How can a binder settle on a surface where positive and negative charges lie side by side? This site, on an outer membrane protein from Rhizobiaceae, mixes arginines and acidic residues with a few nonpolar groups across its strands and loops, so a side chain drawn to one neighbour may be repelled by the next. The binder is a nanobody. All structures and binding outcomes here are computational predictions, not measurements.

Target sequence: MKPSNAIPLALLLGAATMPFLGTTDAQAQNRDINQSVFAFGGTMVDADILQASNPFGVTYEDLPIFGLGYQYFPARMGSFRFGLEAGLAGRYGGHPNAEFWGGVVGRYDGFEIGDTVRISPAFTFGISHVTHTQEGRERKNELEGNGDARTLFYLGPELNLSFNAMPDVDFFWRIHHRSGAWGTLGDMHGGSSANVVGVRFNF

Starting nanobody: QLQLVESGGGLVQAGGSMRLSCAASRNFSFLEVGWHRQAPGKQRELVAKIRAKSTYYADSVKGRFTISRDNTKNTVYLQMNSLKVEDTAVYYCAAYERRIGQEYWGQGTQVTVSS

Predicted complex (target, then binder):
Amino acid sequence: MKPSNAIPLALLLGAATMPFLGTTDAQAQNRDINQSVFAFGGTMVDADILQASNPFGVTYEDLPIFGLGYQYFPARMGSFRFGLEAGLAGRYGGHPNAEFWGGVVGRYDGFEIGDTVRISPAFTFGISHVTHTQEGRERKNELEGNGDARTLFYLGPELNLSFNAMPDVDFFWRIHHRSGAWGTLGDMHGGSSANVVGVRFNF
Amino acid sequence: QLQLVESGGGLVQAGGSMRLSCAASRNFSFLEVGWHRQAPGKQRELVAKIRAKSTYYADSVKGRFTISRDNTKNTVYLQMNSLKVEDTAVYYCAAYERRIGQEYWGQGTQVTVSS
């Protein structure tokens, strides 16, 4: 077992300081990238998760979402990394509300294009809780199911783009999806999705 | 898949200078690259490393050795000045790709500093 990082001080706020937490001398010897922080923004969509995978053909609900998150990757298998993610977001455009989610995350870093660009698919699965369900598709689905969709499954399929010139940074697109798993949680059929883009800083 | 080939080693008098080169078989601009050395009967030790524009030097060589990288030639250099007999060792080039956890080593080049 590799020595774990002491306190995950990356939960501290200052996003501007995270890109400059390159390495201490001890972390200059750390062979693995095993942590990240990220920020994103986007808009909820009137679509299920599969329809949301076409961000150019989906209807946007004018319900913006902005979020921050943290990932910890204690496990590696070749170019795969596995770990935990936690995040929080504000959701706006209707009644403002907060979202918190956490779960497991996997990513694959093995796709390199030329000597300049890397594409890394990733997926987060877990649980999402919101303080209030959002207007539009989410509330409509909640009401149609006579449920309480404040706690749902979280699904976050994601594509990351990274450049060799910025070796500690990812740019990503994620479908930020809350799912009732066909009524198994929150009595909600369907789900609620947002298309988001963001920046990740790895350390 | 990445191969590292060291060159530039040999015999030099104390107080002299020498430059080691490490040629990479492909683009290494995103890698952490460094030099290690192993003197007879001693453990291998990190001498210097470079990642992006950040550099690190062991205390025993700080001010005397300089690491640099030429990405157009896929080559890392170690300029060694004011050489001492204690700098005698086999010098190894090493690279590390943090995103996939892959380590690469060269075969080593002998540096001998005579008094």

Numbering runs sequentially along each chain and follows no antibody scheme. Every edit falls in the nanobody's binding loops, CDR1 to CDR3. Each candidate is built from and compared with the running best, initially the starting design.

## Candidate 1

Q: What does Asn27→Glu/Tyr56→Leu/Arg99→Pro do, with one edit in each loop?

A: It ranks worse, with no reliable pose. Originally, Asn27 rests against target Asp115, Tyr56 has no steady partner, and Arg99 forms a salt bridge with target Asp170 and a backbone hydrogen bond with target Arg76. Glutamate could repel the target's Asp115, while proline lacks both the charge and a backbone NH, but these effects cannot be separated.

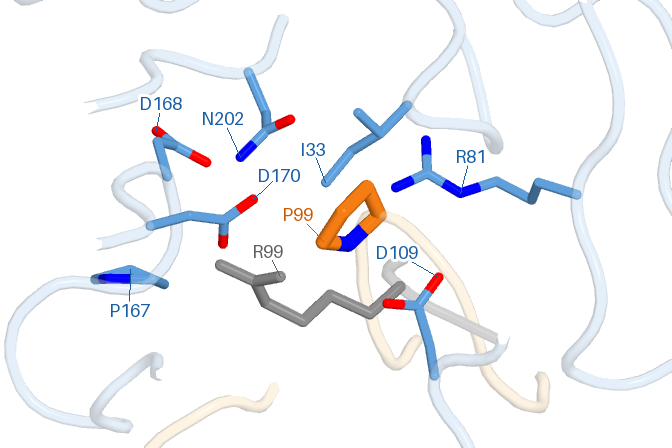
Arg99→Pro is laid onto the earlier pose near target Pro167, Asp168 and Asp170, with the old side chain gray, the new one orange and target residues blue. These views use one predicted model apiece and draw its polar contacts as dashes; the text goes by what most predictions agree on, which may be fewer bonds.

## Candidate 2

Q: How does Arg51→Asn/Arg99→Tyr, in CDR2 and CDR3, fare?

A: The pair is expected to hurt, and its placement is uncertain. Arg51 only grazes target Asp168, whereas Arg99 adds to its salt bridge by hydrogen-bonding to the backbone of target Pro167 and Val169. A neutral tyrosine probably cannot reproduce that network.

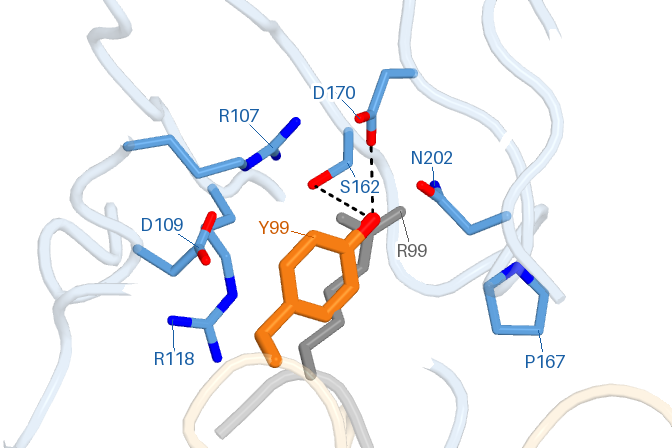
Arg99→Tyr is shown with target Arg107, Asp109, Arg118 and Asp170.

## Candidate 3

Q: What about Asn27→His/Arg51→Thr, in CDR1 and CDR2?

A: This candidate is inferior by the score and yields no dependable pose. A bulkier ring replaces the amide against target Asp115, and a positive charge near target Asp168 disappears. Such light original contacts do not clearly explain the result.

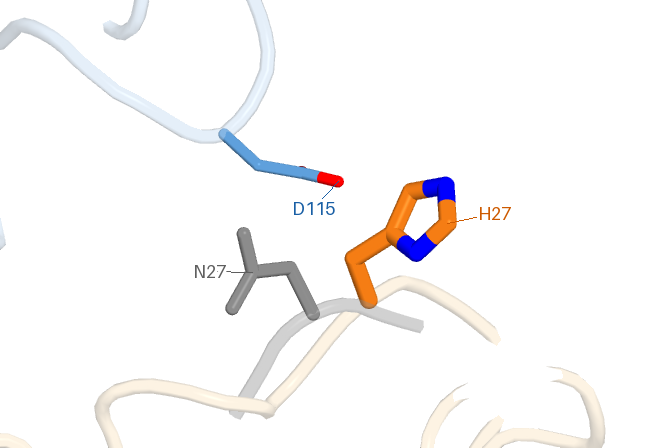
Asn27→His appears beside target Asp115.

## Candidate 4

Q: What happens when two CDR3 arginines turn nonpolar, in Arg98→Ile/Arg99→Met?

A: The modelled interaction gets weaker, and the new contacts are uncertain. Arg98 lies against target Ile33 and pairs with target Asp168, while Arg99 pairs with target Asp170. The replacements can still pack, but neither can form a salt bridge, which is a plausible cost.

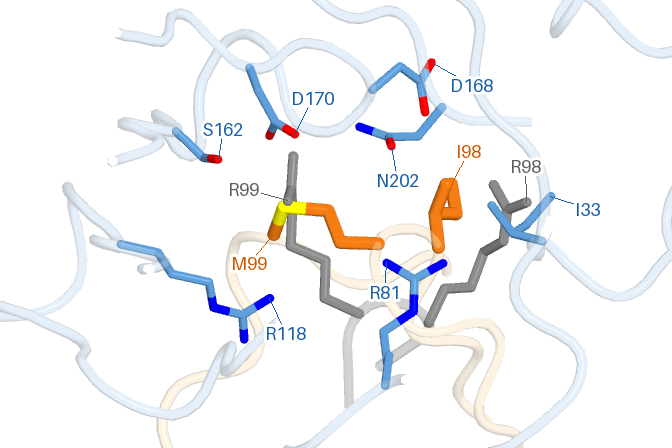
Arg98→Ile/Arg99→Met is drawn with target Ile33, Asp168 and Asp170.

## Candidate 5

Q: What is the effect of Ile100→Asn alone, in CDR3?

A: It ranks worse. Ile100 packs against target Ser79 and Asp109, and the variant finds no convincing pose. Asparagine is similar in size but polar, suggesting that hydrocarbon surface matters here even among polar neighbours.

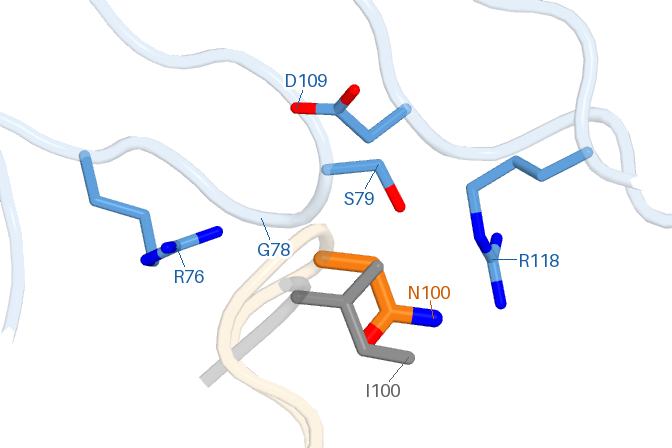
Ile100→Asn is shown among target Arg76, Ser79 and Asp109.

## Candidate 6

Q: How does Glu32→Thr/Tyr96→Gly, in CDR1 and CDR3, compare?

A: It is expected to hurt, and the complex cannot be modelled with confidence. The binder's Glu32 merely brushes target Ala28, but Tyr96 lies on target Arg31 and hydrogen-bonds to its backbone and to target Asp32. Glycine removes the whole side chain and may loosen the loop, though either edit could contribute.

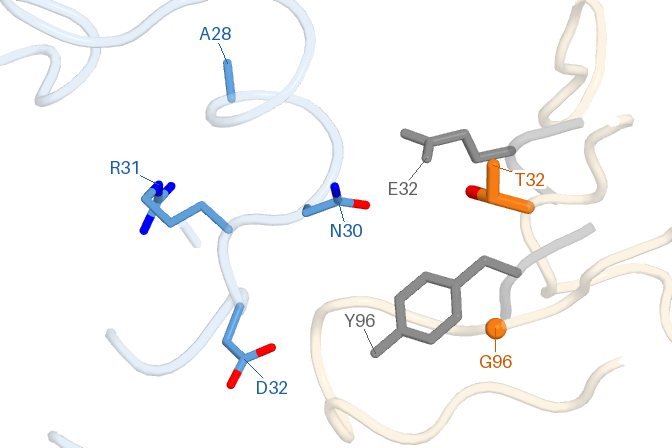
Glu32→Thr/Tyr96→Gly appears with target Ala28, Asn30, Arg31 and Asp32.

## Candidate 7

Q: What does a negative charge do in CDR3, with Ile100→Asp?

A: The modelled interaction weakens, leaving no trustworthy pose. Aspartate gives up the nonpolar surface that meets target Ser79 and Asp109, and it may also repel the latter.

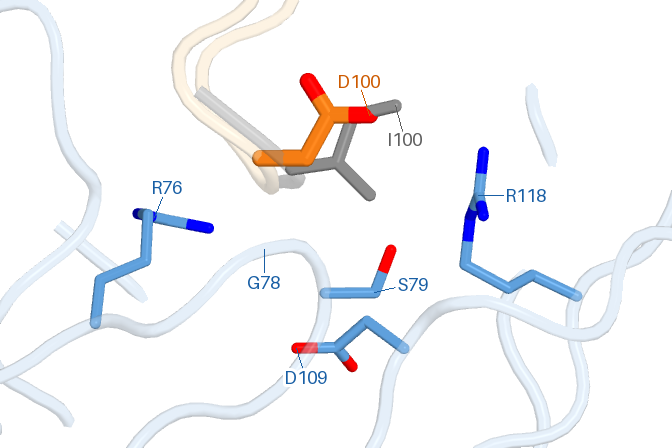
Ile100→Asp is overlaid on the earlier pose near target Ser79, Asp109 and Arg118.

## Candidate 8

Q: Where does Arg51→Asn/Arg98→Asn/Arg99→Tyr, spanning CDR2 and CDR3, rank?

A: It ranks worse, so the starting design is still the running best. Three positive charges facing target Asp168 and Asp170 are removed, two of them from salt bridges. Lost attraction is a reasonable inference, although there is no reliable structure to check.

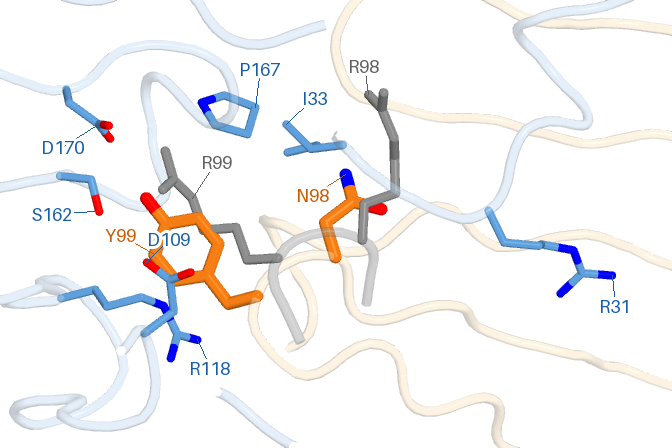
Arg98→Asn/Arg99→Tyr is laid onto the earlier pose with target Ile33, Pro167 and Asp170.

## Candidate 9

Q: What comes of three adjacent CDR2 edits, Arg51→Tyr/Ala52→Gly/Lys53→Thr?

A: The modelled interaction gets stronger, and all three edits enter the running best. The old stretch hardly meets the target. Now Tyr51 packs against target Pro167 and Asp168 and hydrogen-bonds to the latter, Gly52 skims the same loop, and Thr53 rests on target Ala165. Aromatic rings often sit well on proline, and glycine may allow a closer approach, but no single edit can take the credit.

The pose also shifts. In CDR1, Ser29 gains contacts with target Asp115 and Asn164, and Phe30 with target Thr116. Losses include the binder's Arg26 salt bridge to target Glu112 and its Ile100 contact with target Asp109.

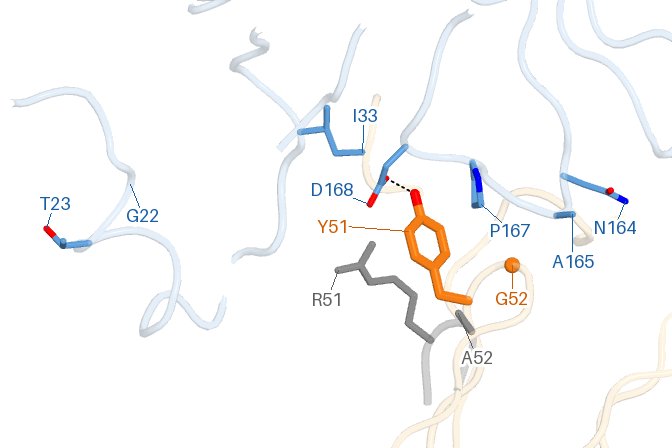
Arg51→Tyr/Ala52→Gly is shown with target Asn164, Ala165, Pro167 and Asp168.

## Candidate 10

Q: How does the design respond to Tyr96→Asn/Arg99→Tyr/Ile100→Leu in CDR3?

A: It ranks far worse and has no well-defined pose. In the running best, Tyr96 lies against target Arg31 and Asp32, Arg99 bridges target Asp109 and Asp170, and the Ile100 backbone bonds to target Arg76. Losing the ring at 96 and both salt bridges could explain the drop.

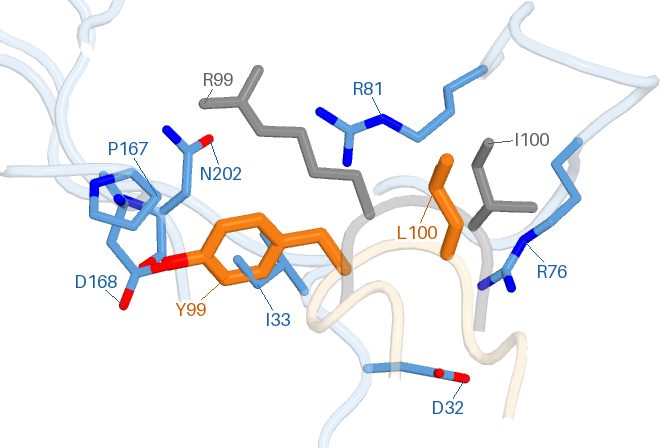
Arg99→Tyr/Ile100→Leu is superimposed on the earlier pose near target Arg76, Arg81 and Pro167.

## Candidate 11

Q: What follows from Tyr51→Gln/Arg98→Leu, in CDR2 and CDR3?

A: The result is far inferior by the score, with its position unresolved. Glutamine lacks the ring that covers target Pro167. Leucine might still touch target Ile33, but it cannot copy Arg98's salt bridge to target Asp168, so both edits plausibly loosen the hold on one target loop.

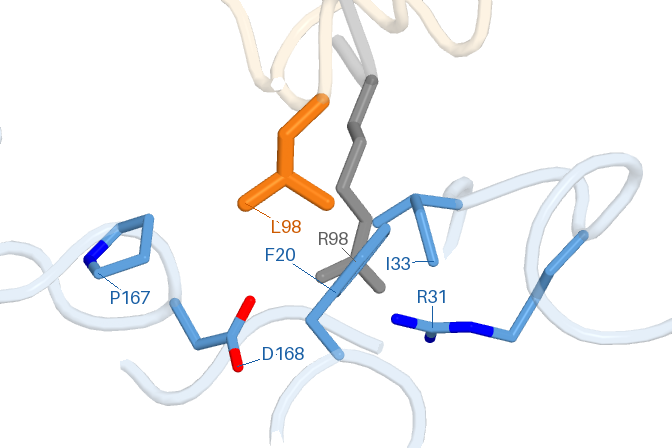
Arg98→Leu is drawn with target Arg31, Ile33 and Asp168.

## Candidate 12

Q: What does Ile100→Leu do on its own?

A: It is expected to help and is carried forward. In the shifted pose, this CDR3 isoleucine offers only a backbone hydrogen bond to target Arg76, whereas leucine packs against target Ser79 and Arg81. Moving the branch one carbon outward seems to improve the fit while keeping the nonpolar character that asparagine and aspartate lack. This also points to the other two edits as the problem in candidate 10.

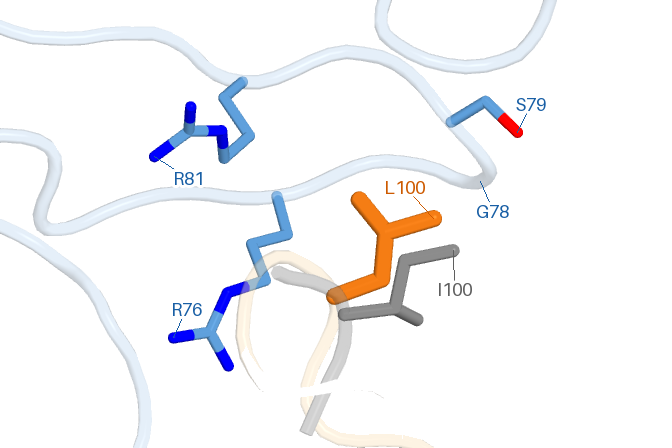
Ile100→Leu appears beside target Arg76, Gly78, Ser79 and Arg81.

## Candidate 13

Q: How does Tyr51→Met/Arg98→Tyr/Leu100→Thr, across CDR2 and CDR3, perform?

A: The modelled interaction gets weaker, and the pose moves. Met51 touches target Ile33 in place of target Pro167 and Asp168. Tyr98 keeps contact with target Ile33 and reaches target Asn202, Arg76 and Pro167, but Thr100 only brushes the region where leucine packs. The binder's Asn27 and Ser29 also lose hydrogen bonds. These losses apparently outweigh the gains, including a salt bridge from Arg26 to target Asp115.

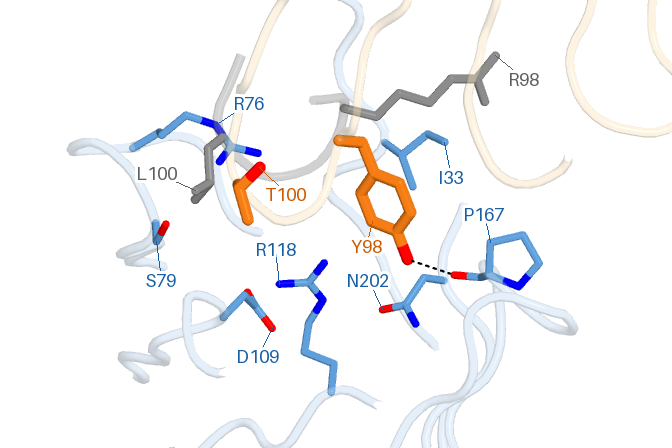
Arg98→Tyr/Leu100→Thr is shown with target Ile33, Arg76, Ser79 and Asn202.

## Candidate 14

Q: What about the CDR3 neighbours Tyr96→His/Glu97→Asn?

A: This candidate is superior by the score and becomes the running best. His96 keeps tyrosine's hydrogen bond to target Asp32 and packs there in place of target Arg31. Asn97 gives up a salt bridge to target Arg118 and makes little contact, while the binder's Arg99 gains packing against target Asp109 and Arg118. A better-seated loop may repay the lost bridge, though neither edit is tested alone.

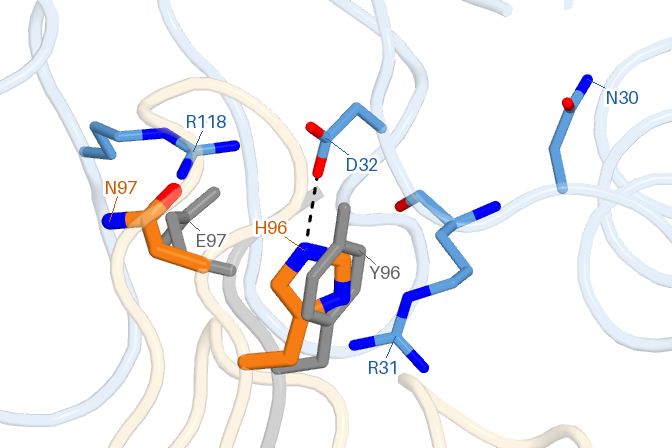
Tyr96→His/Glu97→Asn is drawn with target Arg31, Asp32 and Arg118.

## Candidate 15

Q: What does Arg98→Leu/Arg99→Gln do in this version of CDR3?

A: It is expected to hurt greatly. Leu98 retains the packing and backbone bond with target Ile33 but loses the salt bridge to target Asp168. Gln99 avoids arginine's closeness to target Arg81, Arg107 and Arg118, and even hydrogen-bonds to the last, yet forfeits the bridges to target Asp109 and Asp170. Pairing with the acids seems to matter more than relieving repulsion.

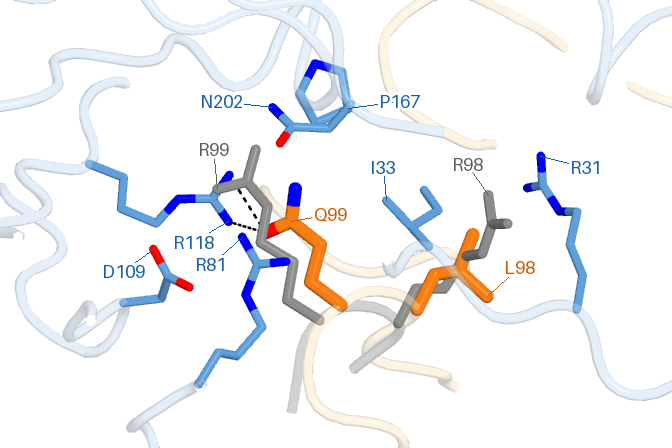
Arg98→Leu/Arg99→Gln appears among target Ile33, Arg81, Asp109 and Arg118.

## Candidate 16

Q: What does the charge reversal Glu103→Arg do near the end of CDR3?

A: It ranks about the same and is not kept. Glu103 pairs with target Arg31 in the starting design but has no steady partner in the running best. Arg103 forms a salt bridge with target Asp32 and contacts target Asn30, while Ser29 loses its hydrogen bond to target Asn164. The changes may cancel, or the new bridge may be worth little.

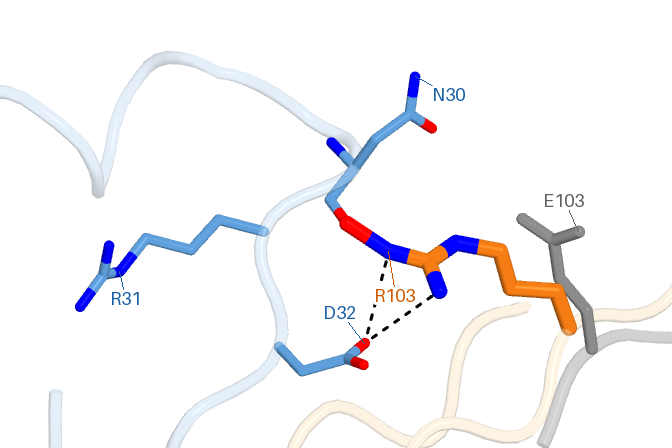
Glu103→Arg is shown with target Asn30, Arg31 and Asp32.

## Candidate 17

Q: How does Phe30→Gln/Glu32→Leu, in CDR1, turn out?

A: The modelled interaction gets much weaker. Phe30 nestles among target Glu112, Thr116, Val117, Arg118, Ser162, Phe163 and Asn164. Glutamine hydrogen-bonds within this patch but covers less of it, and Asn27 and Ser29 lose contacts with target Asp115. Leu32 packs against target Asn30, which the glutamate only grazes. Losing the broad aromatic contact is the likeliest cause, though the edits are not separated.

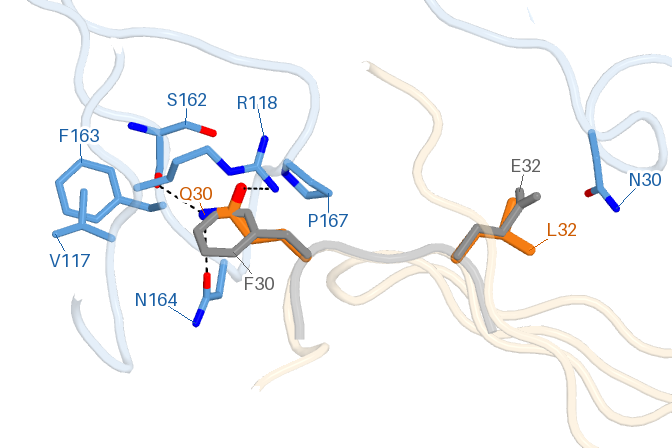
Phe30→Gln/Glu32→Leu is drawn with target Asn30, Arg118, Ser162 and Asn164.

## The design and its interface

The overall best is candidate 14, carrying Arg51→Tyr/Ala52→Gly/Lys53→Thr/Tyr96→His/Glu97→Asn/Ile100→Leu. It ranks far better than the start, and its interface is predicted with confidence.

Final sequence: QLQLVESGGGLVQAGGSMRLSCAASRNFSFLEVGWHRQAPGKQRELVAKIYGTSTYYADSVKGRFTISRDNTKNTVYLQMNSLKVEDTAVYYCAAHNRRLGQEYWGQGTQVTVSS

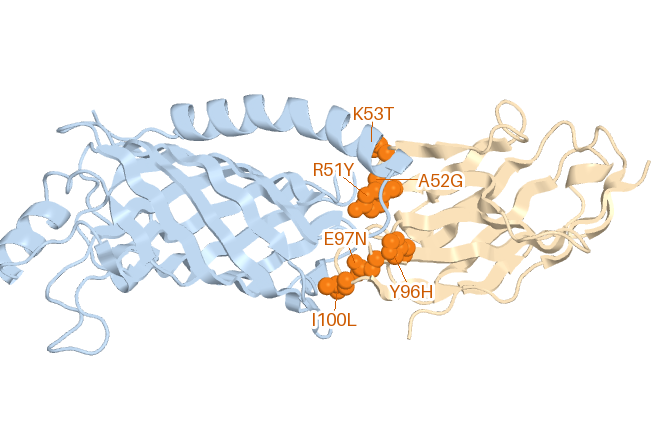
The final complex shows the target in pale blue and the binder in pale orange, with side chains that differ from the start as orange spheres.

The predictions favor a binder that engages all three loops. In CDR1, that means aromatic Phe30 on the patch around target Val117 and Phe163, supported by hydrogen bonds from Asn27 and Ser29. In CDR2, it means tyrosine at 51 followed by compact residues, facing the target loop from Asn164 to Asp168.

In CDR3, they favor a hydrogen-bonding ring at 96 beside target Asp32, best as His96 with Asn97. They also favor arginine at 98 for target Asp168, arginine at 99 for target Asp109 and Asp170, and nonpolar leucine at 100 against target Ser79 and Arg81.

The changes to avoid are small polar or acidic residues at 100 and, on the less direct evidence of combined edits, loss of the rings at 30, 51 and 96 or the arginines at 98 and 99. An extra salt bridge or hydrogen bond does not by itself promise stronger predicted binding.